# Side-chain swaps in an antibody Fv against an Idiomarina DUF3630 family protein

The target was a DUF3630 family protein from Idiomarina: MEDNVITLKSTPPEADHELWVNELCERIGATIREKEWAADQFCWRLSINQRHWLLFYSEICDAVWLQALEEPEATVKALLVEHGYV

The starting Fv, numbered sequentially along its heavy (H:) and light (L:) chains, was: VH: QVQLVESGGGVVRPGRSLRLSCAASGFTIRNYSMNWVRQAPGKGLEWVAYIMAFVNPSYYRDSVKGRFTISRDDSKNTLYLQMNSLRTEDTAVYYCARLSTVRLADGSYYAPMAVWGLGTTVTVSS VL: DIVMTQSPLSLSVTPGEPASISCRSSQSLLRSYGKNRLDWYLQKPGHSPQLLIYLASNRFSGVPDRFSGSGSGTEYTLKISRVEAEDVGVYYCMQGLKLPLTFGQGTKLEIK

Predicted starting complex, target first:
Amino acid sequence: MEDNVITLKSTPPEADHELWVNELCERIGATIREKEWAADQFCWRLSINQRHWLLFYSEICDAVWLQALEEPEATVKALLVEHGYV
Amino acid sequence: QVQLVESGGGVVRPGRSLRLSCAASGFTIRNYSMNWVRQAPGKGLEWVAYIMAFVNPSYYRDSVKGRFTISRDDSKNTLYLQMNSLRTEDTAVYYCARLSTVRLADGSYYAPMAVWGLGTTVTVSS
Amino acid sequence: DIVMTQSPLSLSVTPGEPASISCRSSQSLLRSYGKNRLDWYLQKPGHSPQLLIYLASNRFSGVPDRFSGSGSGTEYTLKISRVEAEDVGVYYCMQGLKLPLTFGQGTKLEIK
Repeated sequence: MEDNVITLKSTPPEADHELWVNELCERIGATIREKEWAADQFCWRLSINQRHWLLFYSEICDAVWLQALEEPEATVKALLVEHGYV
Repeated sequence: QVQLVESGGGVVRPGRSLRLSCAASGFTIRNYSMNWVRQAPGKGLEWVAYIMAFVNPSYYRDSVKGRFTISRDDSKNTLYLQMNSLRTEDTAVYYCARLSTVRLADGSYYAPMAVWGLGTTVTVSS
Repeated sequence: DIVMTQSPLSLSVTPGEPASISCRSSQSLLRSYGKNRLDWYLQKPGHSPQLLIYLASNRFSGVPDRFSGSGSGTEYTLKISRVEAEDVGVYYCMQGLKLPLTFGQGTKLEIK
């Protein structure tokens, strides 16, 4: 069982998701490595403390989540709680 | 050629289960978000469920939550709708639909439901 | 849930004449600058739905230019400049703003 998904409570404005994502990344110590339109979502590949994550934003679902590609770290969730994202 | 073909419909009594299949050809189903949309006899279209490309979060209309499960099998290039505890109000033609990305003039993107299957009929009656 | 209301529910048109179908939403479908999350579908008799117009006014690939869409916010219109026999079927508007996705009741277009 490897459910490494964290759903965020807040979502970006449609027109300004680049700014919103940059602010999120700054707050959780993430570096954006790639960004693309993946199917019907925006997808960012992130590096956080040298581990790989994916950030997804779905406009139709009005939802944002992070997916850990490796062992998730408790520090990422703690920072999300600290800044009110979860 | 991009195509979706549903199967697995039938006549069942209330409380029973059915599993619908939506076979995709001409594209890799993992790379696309998919919907199930249904149409009761003589009625309009009703959205049922959505599954996200690649990462598999799924969403459901309230009336089917806990009873229906949308899923896909990438090795078979097939989308599924597992329908448990069927009710007479679930009687409908069920369509699968693929979101298809379009690029807008301002450089942004949208993904309307541009590819639809042929439909499969589910009848729930005693 | 966002309620989508179409009018008329049935329309009988002489070939070559224009047709107009209205769609109203219970809340604004404008999510951000210029994006009205309203799509139009046609279901021809015996067929599955097909996309005609997306984001209120963009014609999908292969859709004849006699079809046009307009509107913003809560009020949207699909127009057919000259109705042809192949345009017979039921027209649905759908809001793509938020889940659950919801459709209008449908407008049945017939030829006189």

All structures and binding effects here were predicted, not measured.

## Round 1: H:Thr101

With H:threonine 101 to tryptophan engineered in, the Fv was predicted to be a looser partner for the target. The threonine, in CDR-H3, had hydrogen-bonded to the backbone of target Ala39. The variant could not be placed reliably, so its contacts were unknown, but a bulky indole probably could not replace a small hydroxyl so near the target's main chain. The starting design remained the parent sequence.

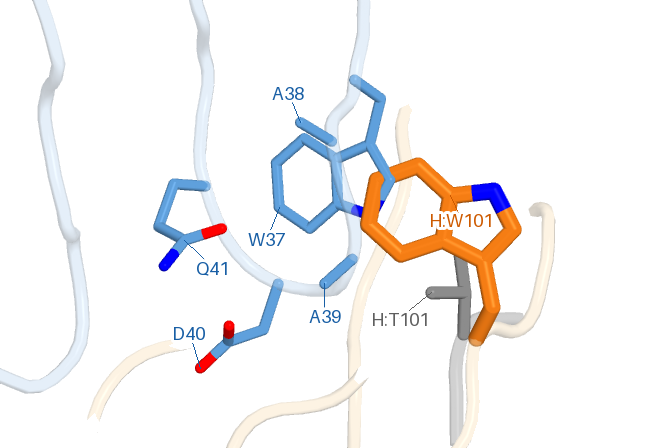
H:threonine 101 (gray) to tryptophan (orange), overlaid on the earlier pose, with target Trp37, Ala39 and Asp40 in blue. These views use one predicted model apiece and draw its polar contacts as dashes; only those that persist from model to model count as bonds in the text.

## Round 2: H:Met52

Under H:methionine 52 to aspartate, predicted binding was impaired. This CDR-H2 methionine had rested against target Gln41 and Trp65, whereas the variant gave no trustworthy pose. A carboxylate is costly to strip of water and plausibly suited the spot beside a tryptophan poorly. The swap was dropped.

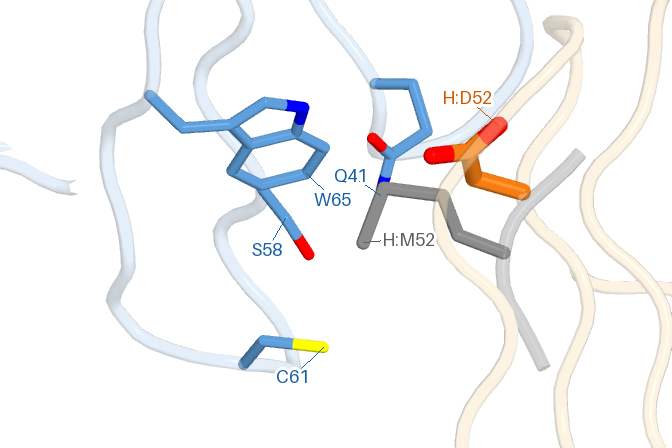
H:methionine 52 to aspartate, with target Gln41, Ser58, Cys61 and Trp65.

## Round 3: H:Pro57

H:proline 57 to methionine was computed to be strongly favorable for binding. Both side chains lay against target Trp65 from CDR-H2, but the longer, flexible methionine may have fitted the ring better or freed the loop's backbone. Elsewhere, L:Tyr33 gained contact with target His17. This variant became the parent sequence.

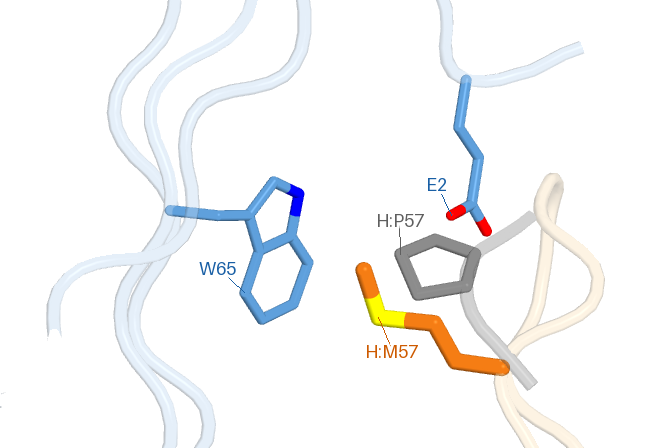
H:proline 57 to methionine, with target Glu2 and Trp65.

## Round 4: H:Leu99 and L:Arg37

Judged against the parent sequence, the variant pairing H:leucine 99 to lysine with L:arginine 37 to asparagine had a looser modelled hold. The lysine kept leucine's packing on target Asp40 and added a salt bridge to it. The asparagine, however, lost arginine's salt bridge to target Glu59 and found no stable partner, while L:Tyr33 left target His17. Either the lost ion pair or the cost of burying lysine could have been responsible. Neither swap was kept.

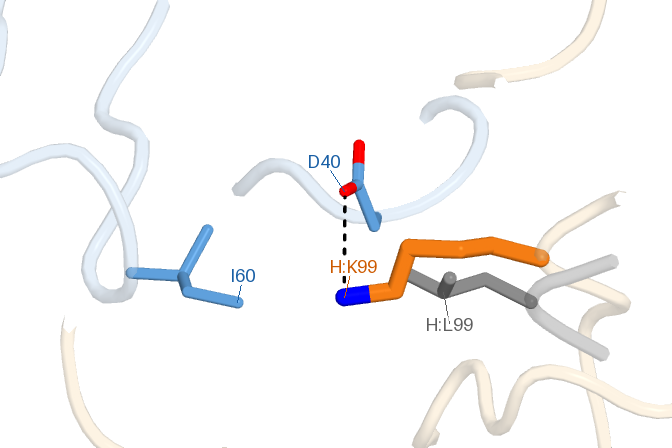
H:leucine 99 to lysine, with target Asp40 and Ile60.

## Round 5: L:Ser32

With L:serine 32 to tyrosine built in, the target was expected to find the Fv an unchanged partner. This CDR-L1 position gave up a hydrogen bond to the backbone of target Glu14 and leaned on target His17 instead. The two interactions may have been worth about the same, and the parent sequence stood.

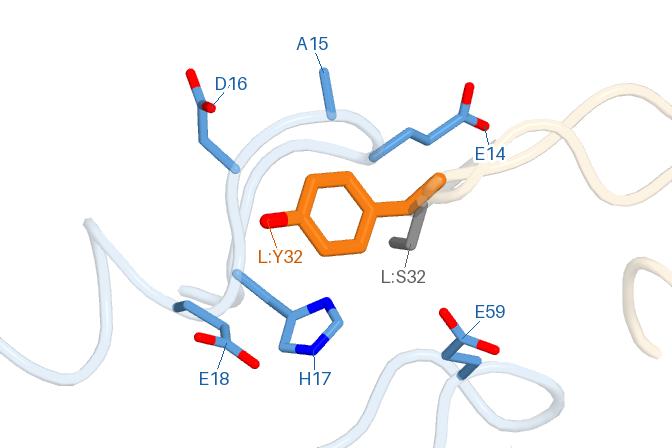
L:serine 32 to tyrosine, with target Glu14 through Glu18 and Glu59.

## Round 6: L:Lys98

Under L:lysine 98 to isoleucine, modelled binding was preserved. The CDR-L3 lysine had only grazed target Ile60, and isoleucine merely brushed target Glu59, Ile60 and Asp62. The position seemed too peripheral for its charge to matter much, and lysine stayed.

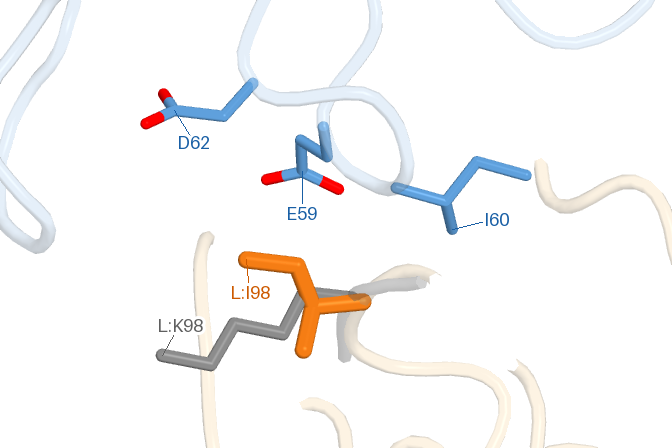
L:lysine 98 to isoleucine, with target Glu59, Ile60 and Asp62.

## Round 7: L:Ser32

L:serine 32 to glutamine was neutral for predicted binding. In place of serine's bond to the target Glu14 backbone, glutamine packed against target Ala15 and His17 and hydrogen-bonded to that histidine's backbone and side chain. Meanwhile L:Tyr33 lost its own contact with the histidine. That loss, or the cost of immobilizing a flexible side chain, may have cancelled the gains. The swap was not retained.

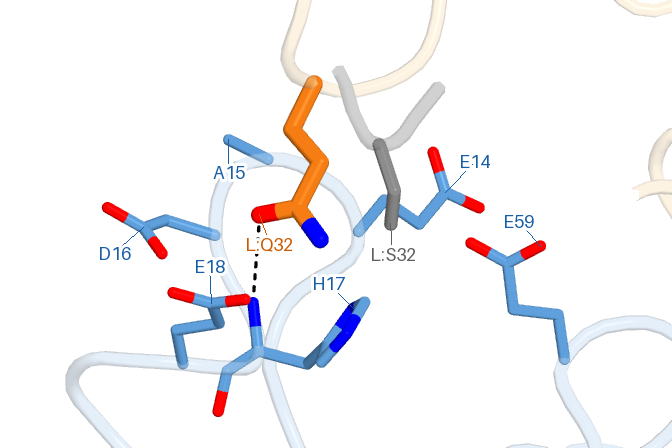
L:serine 32 to glutamine, with target Glu14 through Glu18 and Glu59.

## Round 8: L:Leu97

Compared with the parent sequence, the L:leucine 97 to tyrosine variant had a firmer computed hold. Leucine had scarcely reached target Glu59 and Ile60 from CDR-L3, whereas tyrosine hydrogen-bonded to target Glu14. Its longer reach and hydroxyl likely suited this acidic patch. L:Arg31 also gained a hydrogen bond to the target Glu59 backbone, and L:Tyr33 met target Phe42. The swap was carried forward.

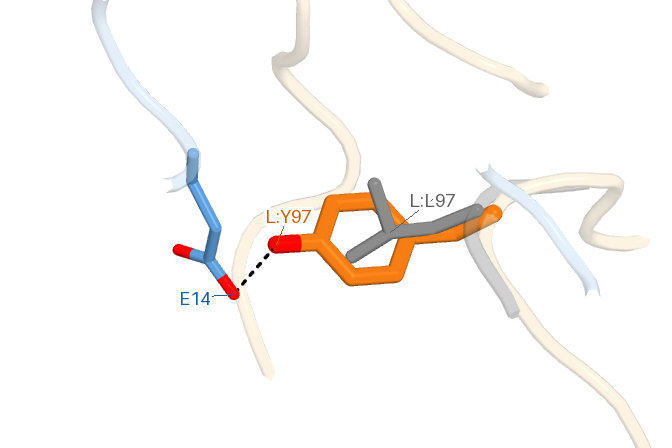
L:leucine 97 to tyrosine, with target Glu14.

## Round 9: H:Met57 and L:Tyr33

With H:methionine 57 to isoleucine and L:tyrosine 33 to aspartate introduced together, the Fv was predicted to be a tighter partner. Isoleucine maintained the packing on target Trp65. Aspartate gave up tyrosine's contacts with target His17 and Phe42 and its hydrogen bonds to target Glu18 and Lys35, and sat near the like charge of target Glu59. L:Ser32 also lost a hydrogen bond to that glutamate.

Those changes did not explain the result, but gains elsewhere might have: H:Phe54 met target Phe56, H:Val55 met target Trp65, and L:Arg31 formed a salt bridge with target Glu14. Both swaps entered the parent sequence, although neither could be credited alone.

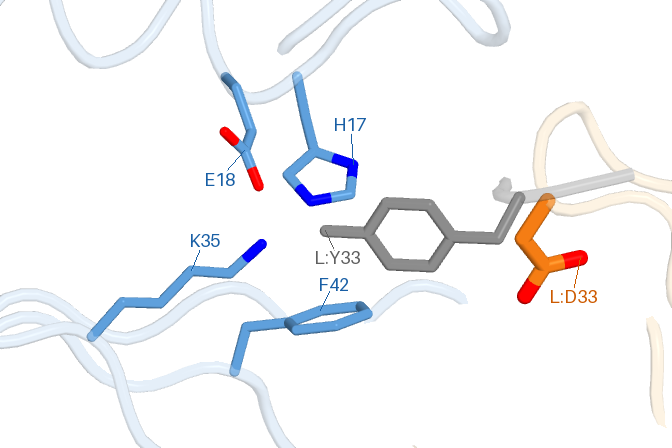
L:tyrosine 33 to aspartate, with target His17, Glu18, Lys35 and Phe42.

## Round 10: H:Tyr59

Under H:tyrosine 59 to valine, computed binding was impaired. The CDR-H2 ring had lain against target Cys61, which the shorter valine hardly reached, and L:Leu99 lost contact with that cysteine too. A new salt bridge from L:Arg31 to target Glu59 apparently did not repay the lost packing. Tyrosine stayed.

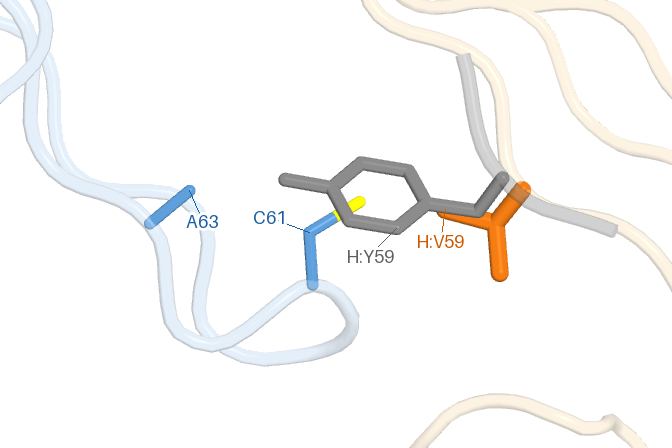
H:tyrosine 59 to valine, with target Cys61 and Ala63.

## Round 11: H:Val55

H:valine 55 to proline was unfavorable for predicted binding. Proline touched target Val5 and Trp65 just as valine had, and H:Phe54 even added a backbone hydrogen bond to target Gln41, so the contacts did not account for the decline. Proline's ring may have strained CDR-H2. The swap was discarded.

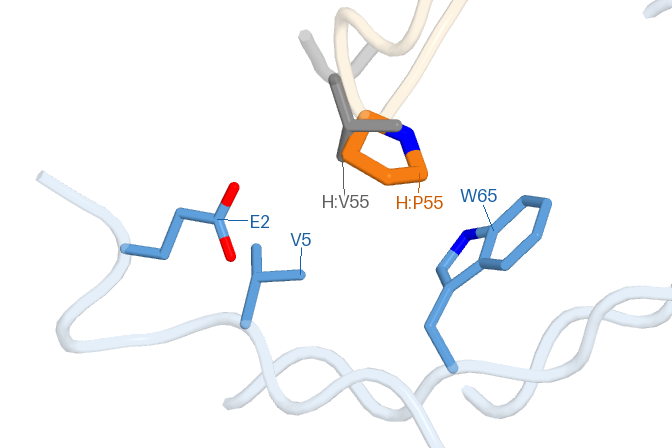
H:valine 55 to proline, with target Glu2, Val5 and Trp65.

## Round 12: H:Val55 and H:Thr101

Against the parent sequence, the variant combining H:valine 55 to phenylalanine with H:threonine 101 to valine had a looser predicted grip. Phenylalanine kept target Val5 and Trp65 and reached target Phe56 and Gln67, but H:Phe54 lost its packing on target Phe56, as did L:Arg31 on target Glu14.

H:Val101 sat against target Trp37 and Ala39 but, lacking a hydroxyl, lost threonine's hydrogen bonds to that tryptophan and the alanine's backbone. Those missing bonds or crowding in CDR-H2 could have been the cause, and both swaps were dropped.

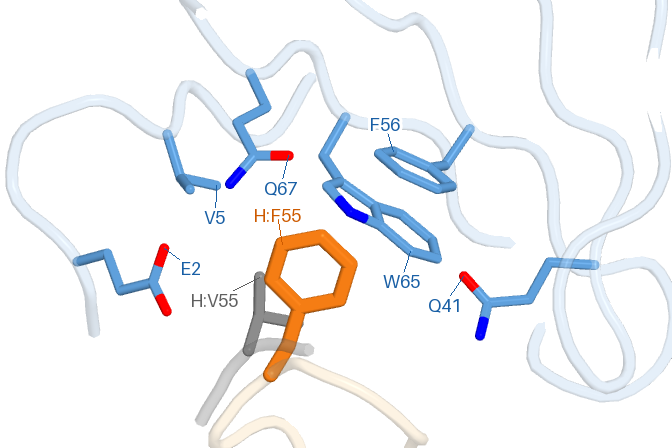
H:valine 55 to phenylalanine, with target Val5, Phe56, Trp65 and Gln67.

## Round 13: H:Met52

With H:methionine 52 to alanine in place, the target was expected to find the Fv a tighter partner. Methionine had touched target Gln41, Cys61 and Trp65. Alanine kept only the tryptophan, while nearby H:Tyr50 gained packing on target Asp40. A small nonpolar residue perhaps let its neighbors settle closer without the charge that aspartate had brought in round 2. The swap joined the parent sequence.

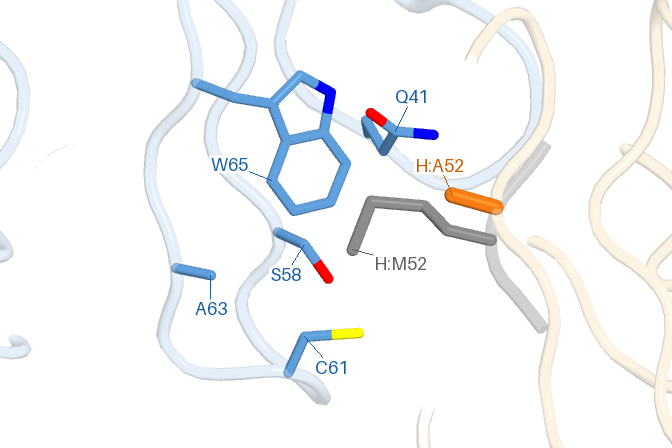
H:methionine 52 to alanine, with target Gln41, Cys61 and Trp65.

## Round 14: H:Ser108

Under H:serine 108 to glycine, predicted binding was preserved. Neither residue made lasting contact with the target from this part of CDR-H3, so removing the side chain probably cost little. Serine stayed.

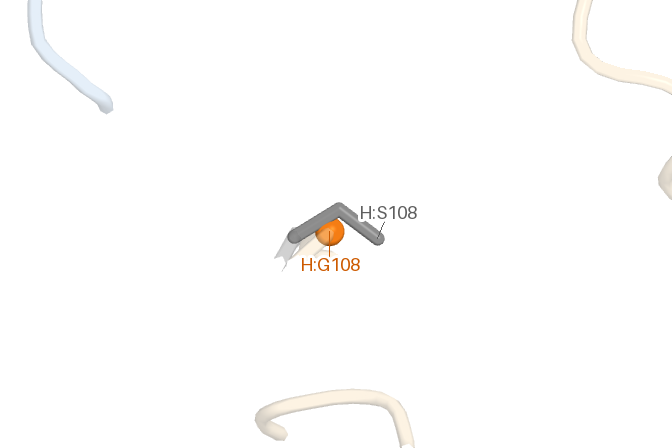
H:serine 108 to glycine, with no target residue near enough to draw.

## Round 15: H:Ser33

H:serine 33 to threonine was modelled as unfavorable for binding. Threonine kept this CDR-H1 position's hydrogen bond to target Asp40 and also packed against it. However, H:Tyr50 lost its packing on that aspartate, and H:Phe54 lost target Ala39, suggesting that the extra methyl crowded a snug site. The swap was left out.

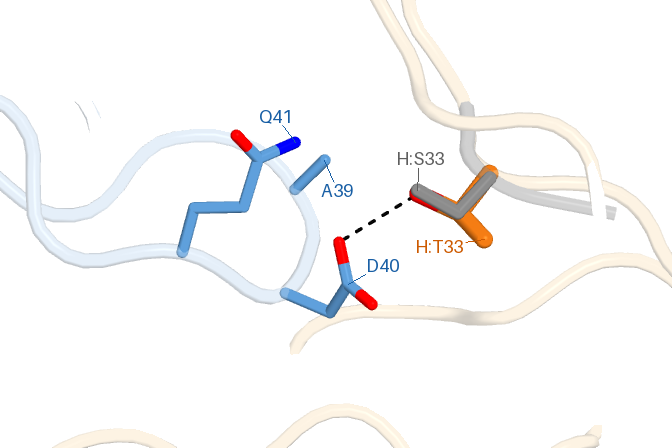
H:serine 33 to threonine, with target Ala39, Asp40 and Gln41.

## The final sequence and what the predictions favored

The best design came from round 13. It carried H:Ala52, H:Ile57, L:Asp33 and L:Tyr97, had a confidently modelled interface, and ranked far above the start in predicted binding.

Its sequence was: VH: QVQLVESGGGVVRPGRSLRLSCAASGFTIRNYSMNWVRQAPGKGLEWVAYIAAFVNISYYRDSVKGRFTISRDDSKNTLYLQMNSLRTEDTAVYYCARLSTVRLADGSYYAPMAVWGLGTTVTVSS VL: DIVMTQSPLSLSVTPGEPASISCRSSQSLLRSDGKNRLDWYLQKPGHSPQLLIYLASNRFSGVPDRFSGSGSGTEYTLKISRVEAEDVGVYYCMQGYKLPLTFGQGTKLEIK

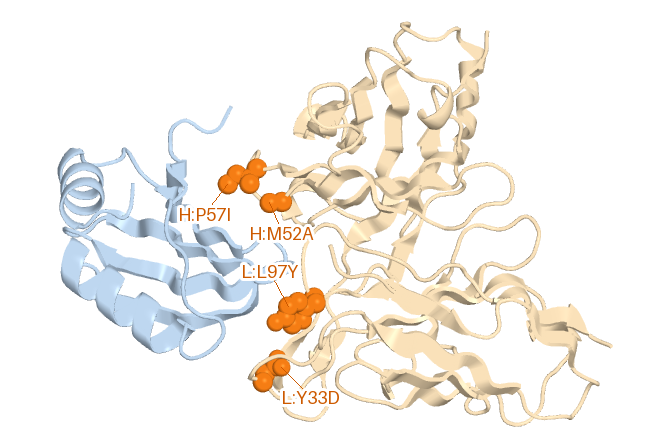
The final complex, with the target pale blue, the Fv pale orange and side chains differing from the start as orange spheres.

The predictions favored a close fit around target Asp40, with hydrogen bonds from small H:Ser33 and aromatic H:Tyr50 and nonpolar packing from H:Leu99 and H:Ala111. Next to them, the compact, hydroxyl-bearing H:Thr101 engaged target Trp37 and Ala39, and H:Tyr109 lay against the same tryptophan.

Around target Trp65 and Phe56, they favored nonpolar CDR-H2 side chains: small at H:52, aromatic at H:54, valine at H:55, and methionine or isoleucine at H:57. Target Cys61 was best covered by H:Tyr50, H:Tyr59 and L:Leu99 together. Acidic target Glu14 and Glu59 suited positive charges and hydrogen-bond donors, supplied by L:Arg31, L:Arg37 and L:Tyr97. The swaps tried at L:32, L:98 and H:108 made little difference.

The predictions argued against aspartate at H:52, proline at H:55 or H:57, extra bulk at H:33 or H:101, and shrinking H:Tyr59. Less certainly, because the evidence came from paired swaps, they also favored keeping the charge of L:Arg37 and the hydroxyl of H:Thr101.